The binder covers a surface of NinG protein that has two parts. One is a cysteine-rich loop with exposed backbone, and the other is a neighbouring helical face where aliphatic side chains lie among charged ones. The binder itself is a helical miniprotein of 71 residues. Nothing here rests on a binding measurement: every structure and every effect is a prediction.

Target sequence: MKTCKHCATPFTPQRPLQAVCSPRCAGRYVKAAKKAEAVQTRERKAALKRIPDLIREAQTAFNAFVRERDRDQPCICCGHPLGAQDASASTGGAFDCGHYRSTGSASHLRFDERNAHGQRKVCNRYGAGRAVDYRIGLIDRIGLDAVEALESDNTPRKWQRDELIAIKAEYVEKLKQLKKETA

Starting binder: MPRVEDPRRQEELYRETRRAFAASGDPEARLLAAILAQVPEPEERFYRAYRYLKYLAGRMPRARELLALFR

Backbone model:
């Protein structure tokens, strides 16, 4: 007598390694087992990721949220409309998530919403006077006091594994909520 | 957002703005004029001129006057 692994019903095995009581339970058990294995594989792969990979994933989620937040705003740098074709927020859309203080020089601010705004690709890559223009747009959007606070924020930061995982989850959820509110 | 859509009028307002900034006693206004002169795309320099006017309007009476023409 064995207990069926799917329905828990007692049964007499027809084979030495039979784990389920019937062909129907066999199909359901295999499906459930495949789902469970996929979840464990995802969790194990996440646990093996290096800090730079976790930063990249969190940054992708954060940047996607910023692009959706700002889709109806003008470009932070030049004031030009971002346009209706800029509605795609998932990846490399028609405009960028531009950073006031770069992630390379100010990594402690890479997930700070004050530091990131919708920006046309041409302004992000090729615009002359970009820092001046960004600052003027930023003052208009968040006010001078907030800009000065951002400029003087040199708080040391070493990104931790659990923290980065939480940041990614936060911005995936914030993006979902934002899209639901604007749908 | 400015309401002027005619490209010819946009260019006129851009040139007026750049000229006013270049003639200003305010060194920051003169810097912004130099930046505007480096922007080749007419529509982009129009929108930048608008944003610079908003930035200076609180301290430059000519900027307030010009800003009214963009609306």
């Amino acid at each position: 007598m064995k207990t069926c692994k799917h329905c828990a019903t007692p049964f007499t095995p027809q084979r030495p390694l039979q784990a389920v009581c019937s062909p129907r339970c066999a199909g359901r058990y295999v499906k459930a087992a495949k789902k469970a294995e996929a979840v464990q594989t995802r969790e194990r792969k996440a646990a093996l990721k290096r800090i730079p990979d976790l930063i990249r994933e969190a940054q992708t989620a954060f940047n996607a949220f910023v692009r959706e937040r700002d889709r109806d705003q003008p470009c932070i740098c030049c004031g030009h409309p971002l346009g209706a074709q800029d509605a795609s927020a998932s990846t490399g859309g028609a405009f960028d998530c531009g950073h006031y203080r770069s992630t390379g020089s100010a990594s402690h601010l890479r997930f700070d919403e004050r530091n990131a705004h919708g920006q046309r690709k041409v302004c992000n890559r090729y615009g002359a006077g970009r820092a001046v223009d960004y600052r003027i747009g930023l003052i208009d959007r968040i006010g001078l006091d907030a800009v000065e606070a951002l400029e003087s924020d040199n708080t040391p930061r070493k990104w931790q594994r659990d923290e980065l995982i939480a940041i990614k989850a936060e911005y995936v959820e914030k993006l979902k909520q934002l899209k639901k509110e604007t749908a | 957002m400015p309401r002027v859509e005619d490209p010819r009028r946009q260019e006129e307002l851009y040139r007026e703005t750049r000229r006013a900034f270049a003639a200003s006693g305010d060194p920051e206004a003169r810097l912004l004029a130099a930046i505007l002169a480096q922007v080749p795309e007419p529509e982009e320099r129009f929108y930048r001129a608008y944003r610079y006017l908003k930035y200076l309007a609180g301290r430059m009476p000519r900027a307030r006057e010009l800003l009214a023409l963009f609306r």

The target's loop runs from Pro74 to Pro81, and its helical face carries Val132, Asp133, Ile136 and Asp140. The binder's third helix lies across both, while its second helix reaches the helical face and its Met1 rests on the two prolines. Every target residue named below is numbered 74 or higher, and lower numbers belong to the binder. Each trial applies one or two swaps, chosen by a script, to the best design so far, called the incumbent, and is judged against it.

Trial 1 makes Thr17Ala in the binder's first helix, where the threonine has no lasting contact with the target. Predicted affinity rises, and the variant becomes the incumbent. Alanine does not engage the target either, so the contacts do not explain the gain. It generally suits a helix better than a beta-branched residue does, and may steady the binder's fold.

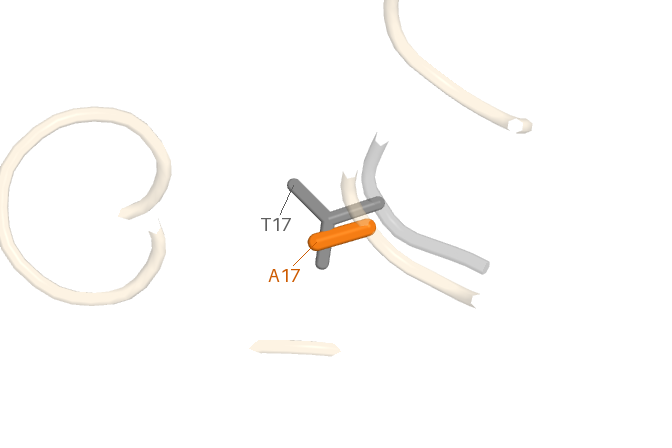
Thr17Ala, with no target residue near enough to draw; close-ups show the old side chain in gray, the new one in orange and any target residues in blue. Dashes in these pictures mark polar contacts in a single prediction; a bond that most other predictions lack is treated as absent in the text.

Trial 2 is Gln10Arg/Glu44Gln. Gln10, in the first helix, is clear of the target, while Glu44, in the third, lies against the target's Cys78. The predicted effect is positive, and both swaps are carried forward. Arg10 finds no partner, and Gln44 keeps the Cys78 contact. Both swaps make the binder more positive, and a neutral amide may be easier to bury than a carboxylate, but neither can be credited alone.

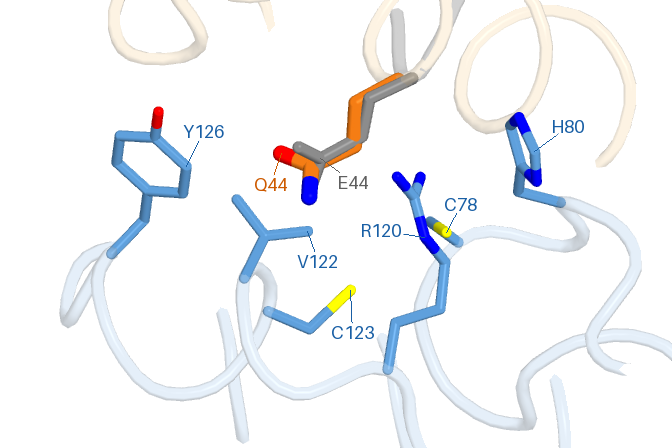
Glu44Gln among target residues Cys78, His80, Arg120, Val122, Cys123 and Tyr126.

In trial 3, Glu5Arg/Lys54Arg changes a loop glutamate with no steady target contact and a third-helix lysine that forms a salt bridge with the target's Asp140. Predicted affinity is essentially unchanged, so the incumbent stays. Arg5 remains outside the interface and Arg54 makes the same bridge, which suggests that either positive side chain can serve Asp140.

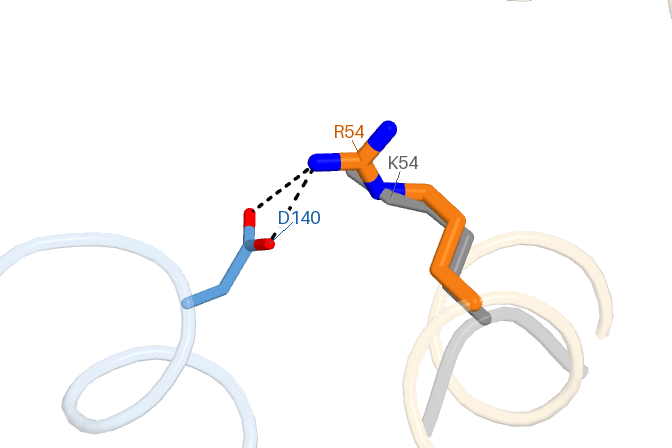
Lys54Arg beside the target's Asp140.

Trial 4, Tyr47Arg, replaces a third-helix ring that lies over Gly79, His80 and Pro81 of the target's loop. Predicted affinity falls sharply. The arginine only grazes Cys78 and Gly79, the binder's Met1 leaves both prolines, and its Glu43 loses a hydrogen bond to His80. A new hydrogen bond from Arg51 to the target's Cys77 backbone does not compensate. This stretch of loop probably needs a broad, flat partner, which a flexible charged chain supplies poorly.

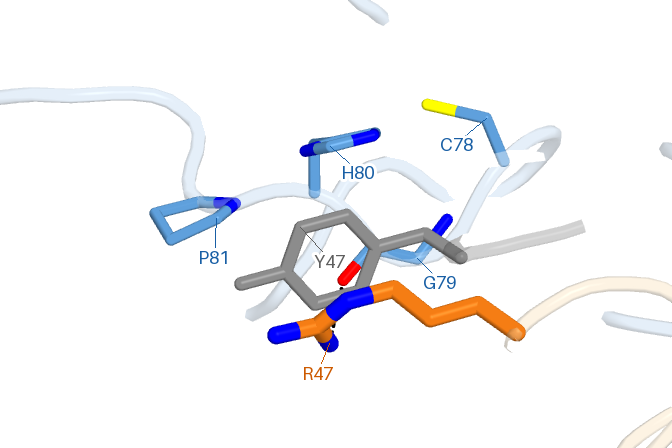
Tyr47Arg with the target's Cys78, Gly79, His80 and Pro81.

Trial 5 makes Glu41Asp in the loop before the third helix, where the glutamate just brushes the target's Arg120 and Val122. The predicted effect is neutral, and the swap is not kept. The shorter aspartate has no stable contact, but in this incumbent there seems to be little to lose.

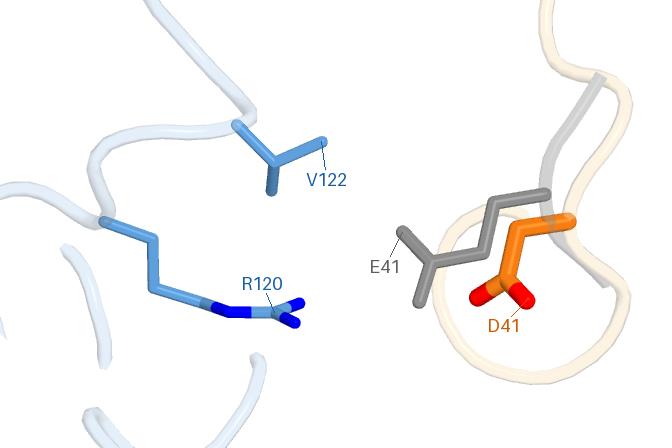
Glu41Asp near the target's Arg120 and Val122.

Trial 6, Leu32Met/Tyr55Leu, alters two residues that meet the target's Ile136, one from the second helix and one from the third. The predicted effect is strongly negative. The binder can no longer be placed reliably on the target, so there are no new contacts to read. Both replacements are hydrophobic, which suggests that shape also matters around Ile136, although either swap could be responsible.

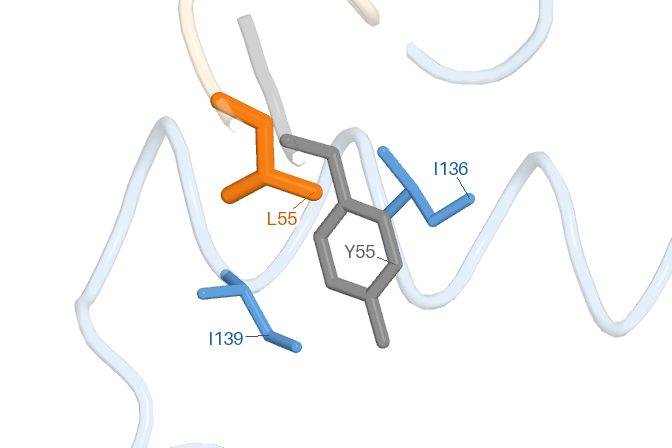
Tyr55Leu with the target's Ile136 and Ile139.

Trial 7 reverses the charge at the binder's C terminus with Arg71Glu, where the arginine has no regular partner on the target. Predicted affinity holds about level, and the incumbent is retained. The glutamate is equally unengaged, as might be expected of a free chain end.

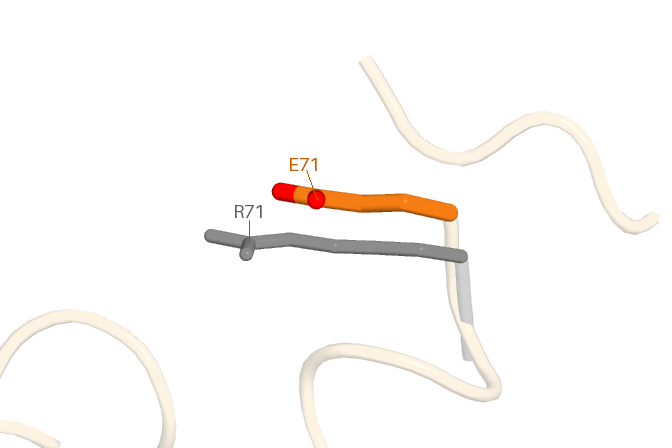
Arg71Glu, with no target residue within drawing range.

Trial 8 combines two loop swaps, Glu5Arg/Val39Thr, at positions that make no consistent contact with the target. Predicted affinity rises, and both enter the incumbent. Neither new side chain joins the interface, so their contacts offer no explanation. Glu5Arg brings no gain alongside Lys54Arg in trial 3, which hints at a role for Thr39, perhaps in setting the shape of its loop, but that swap is not tested alone.

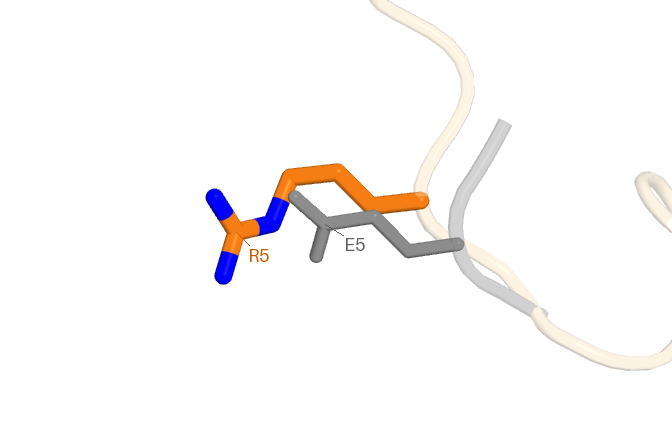
Glu5Arg, with no target residue close enough to show.

Trial 9 returns to the first helix with Ala17Val, where the alanine stands apart from the target. There is a large fall in predicted affinity. Valine also stays off the target, yet the interface rearranges. The binder's Met1 loses Pro74, Gln44 loses Cys78, and Glu41 loses a salt bridge that it now makes with Arg120 in the incumbent, while Glu43, Arg48 and Arg51 gain packing on His80, Asp133 and Cys78 respectively. Valine and threonine are both beta-branched and both fare worse than alanine here, so an effect on the binder's own helix or its packing is plausible.

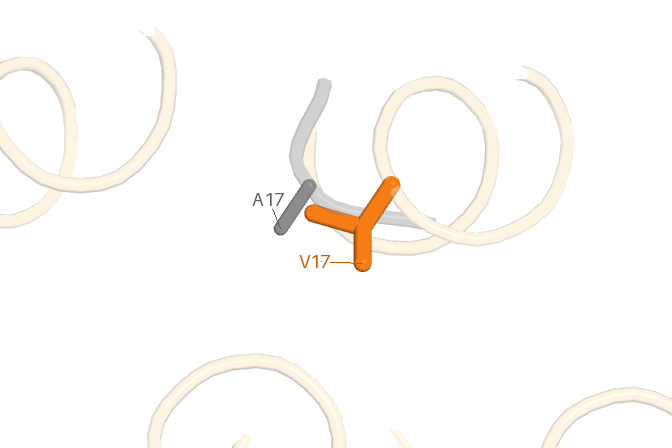
Ala17Val, with no target residue near enough to appear.

In trial 10, Ile35Val shortens a second-helix side chain that sits against the target's Gly129 and Val132. The predicted effect is negative. Valine gives up both contacts and only skims Asp133, so isoleucine's extra carbon appears to provide the reach needed for this patch.

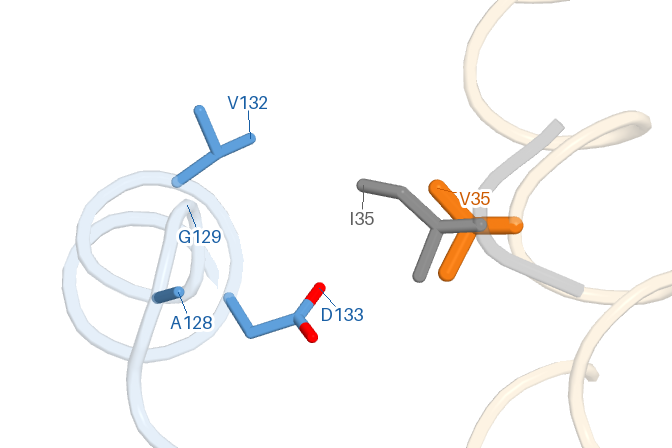
Ile35Val with the target's Ala128, Gly129, Val132 and Asp133.

Trial 11 repeats Glu41Asp, this time on an incumbent whose Glu41 is salt-bridged to the target's Arg120. Predicted affinity falls steeply. Aspartate holds no target contact, the binder's Gln44 and Arg48 stop packing against Cys78, and Arg51 moves off Ile136 toward Cys78 and Gly79, while Glu43 settles against His80. Aspartate keeps the charge but is probably too short for the bridge. That would explain why the same swap is neutral in trial 5, where there is no bridge to break.

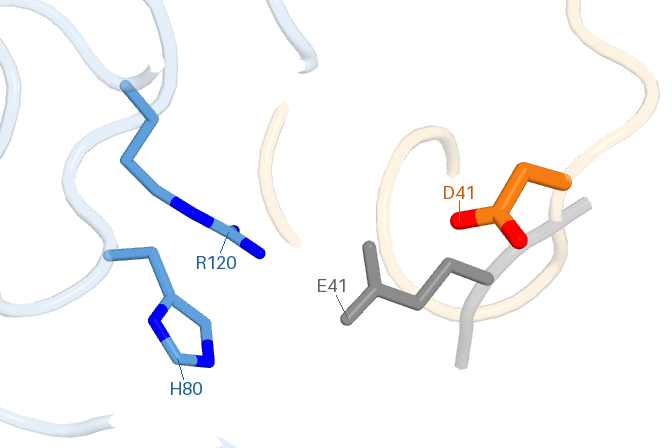
Glu41Asp with the target's His80 and Arg120.

Trial 12 makes Glu43Ser near the start of the third helix, where the glutamate now has only glancing contact with the target's His80 and Gln85. Predicted affinity hardly moves, and Glu43 stays. Serine forms a hydrogen bond to His80, but such a bond at the rim of an interface may be worth little more than the bonds to water it replaces.

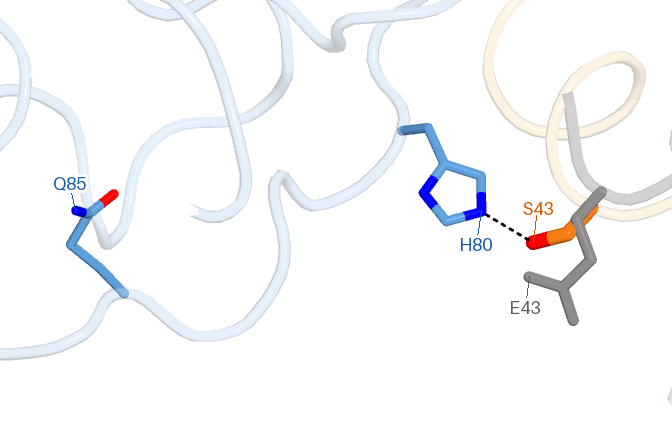
Glu43Ser beside the target's His80 and Gln85.

Trial 13 is Leu32Tyr/Tyr52Ile. Leu32 touches the target's Ile136, while Tyr52, in the third helix, lies against Ile136 and Asp133 and hydrogen-bonds to the latter. The predicted effect is negative and large, and no dependable binding arrangement emerges. Isoleucine cannot supply the hydrogen bond, and a tyrosine at position 32 may crowd the site, though the two effects cannot be separated.

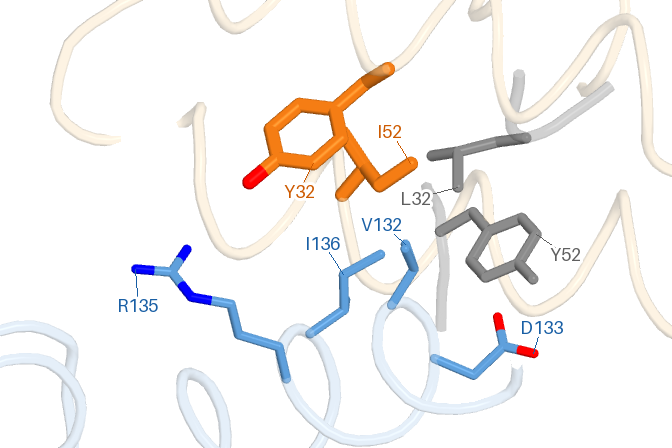
Leu32Tyr/Tyr52Ile with the target's Val132, Asp133, Arg135 and Ile136.

Trial 14 makes Glu43Tyr/Arg48Lys, both in the third helix. Glu43 lightly touches the target's His80 and Gln85. Arg48 links the two parts of the site, with packing and a backbone-to-backbone hydrogen bond at Cys78 and a salt bridge to Asp133. Predicted affinity falls. Tyr43 lies against His80 and Pro81, and Lys48 keeps the bridge and the Cys78 packing while also pressing on Asp133. However, a hydrogen bond to the Ala128 backbone replaces the one to Cys78, and the binder's Arg51 and Tyr52 lose packing on Ile136 and Asp133 respectively. Disturbance at the centre may outweigh the added contact at the rim, but neither swap is isolated.

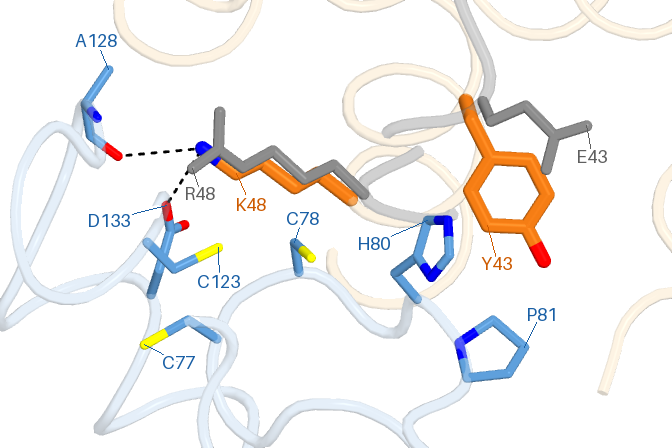
Glu43Tyr/Arg48Lys among target residues including Cys78, His80, Pro81, Ala128 and Asp133.

In trial 15, Lys54Gly/Tyr55Ser replaces the lysine paired with the target's Asp140 and the ring resting on its Ile136. Predicted affinity falls a long way. The salt bridge disappears and, although Ser55 still touches Ile136, the binder shifts: Leu32 leaves Ile136, Met1 leaves both prolines, and Arg51 picks up Cys78. The lost charge, the smaller packing surface and glycine's tendency to loosen a helix could all contribute.

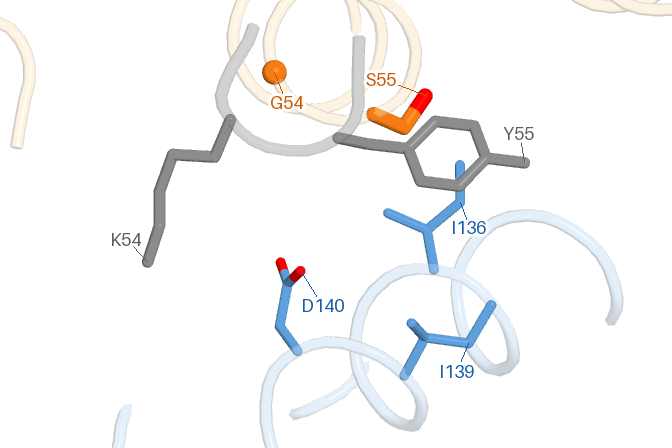
Lys54Gly/Tyr55Ser with the target's Ile136, Ile139 and Asp140.

Trial 16, Gln44Val/Arg51Tyr, also changes the third helix. Gln44 contacts the target's Cys78. Arg51 hydrogen-bonds to the backbone of Cys75 and Ile76 and lies along Ile136 and Gly137, close to the like charge of Arg141. A strongly negative predicted effect follows. Val44 scarcely reaches Cys78 and Arg120. Tyr51 keeps the Cys75 bond and contacts Cys77, Cys78, Gly79 and Gly137, but loses the Ile76 bond and the Ile136 packing. Extra packing by the binder's Glu43 and Arg48 does not offset this. Arginine's several hydrogen-bond donors probably suit the exposed backbone despite the nearby positive charge, though the valine may share the blame.

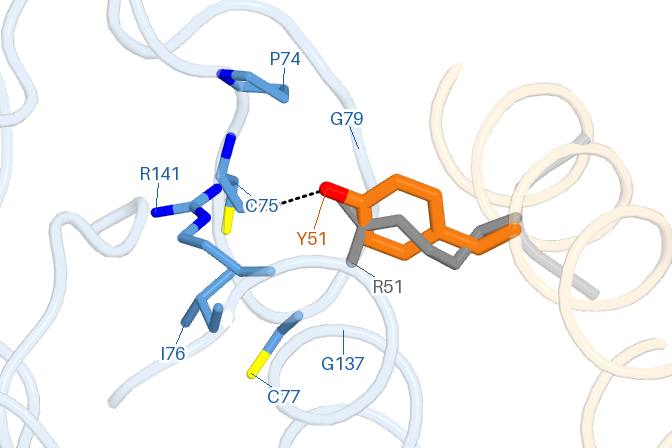
Arg51Tyr among target residues including Cys75, Ile76, Cys77, Gly137 and Arg141.

Trial 17, Glu41Gln/Glu43Met, neutralizes the glutamate bridged to the target's Arg120 and the one that brushes His80 and Gln85. Predicted affinity falls heavily. Neither new residue holds a target contact, and the binder adopts a different pose. Since position 43 gives up its charge without cost in trial 12, the lost Arg120 bridge is the likelier cause, but an effect of the methionine cannot be excluded.

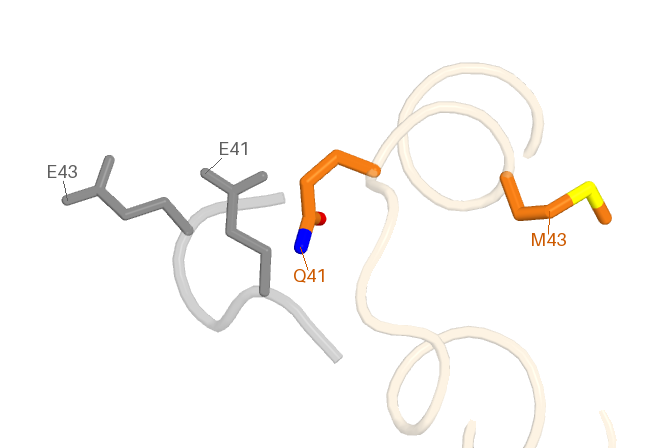
Glu41Gln/Glu43Met, with the old binder laid onto the new pose and no target residue near enough to draw.

The best design overall is the incumbent from trial 8, which carries Glu5Arg/Gln10Arg/Thr17Ala/Val39Thr/Glu44Gln. Its predicted affinity is far above that of the start, and its interface is modelled with confidence. Of the five changed residues, only Gln44 is in steady contact with the target.

Final binder: MPRVRDPRRREELYREARRAFAASGDPEARLLAAILAQTPEPEQRFYRAYRYLKYLAGRMPRARELLALFR

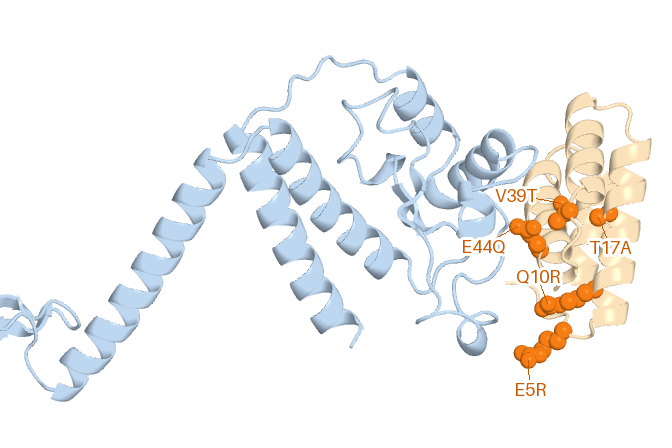
The final complex, with the target in pale blue, the binder in pale orange and the side chains that differ from the start as orange spheres.

On this target, the predictions favor a binder that holds the loop and the helical face together. Against the target's loop, they favor an aromatic ring at binder position 47 over Gly79 to Pro81, with Met1 on the prolines and Gln44 on Cys78. Arginines at 48 and 51 hydrogen-bond to the loop's backbone while reaching Asp133 and Ile136. Against the helical face, they favor isoleucine's reach at 35, the cluster of Leu32, Tyr52 and Tyr55 around Ile136, and a positive side chain at 54 for Asp140. Position 41 does best with a full-length glutamate when it can reach the target's Arg120. Single swaps support the choices at 35, 41 and 47, whereas those at 32, 44, 48, 51, 52, 54 and 55 rest on paired swaps, and Met1 is untested.

Binder position 43 tolerates serine and position 71 tolerates glutamate, while position 17 prefers alanine despite lying outside the interface. The predictions argue against beta-branching at 17, shorter side chains at 35 or 41, a flexible charged residue in place of the ring at 47, and reshaping the cluster that surrounds the target's Ile136.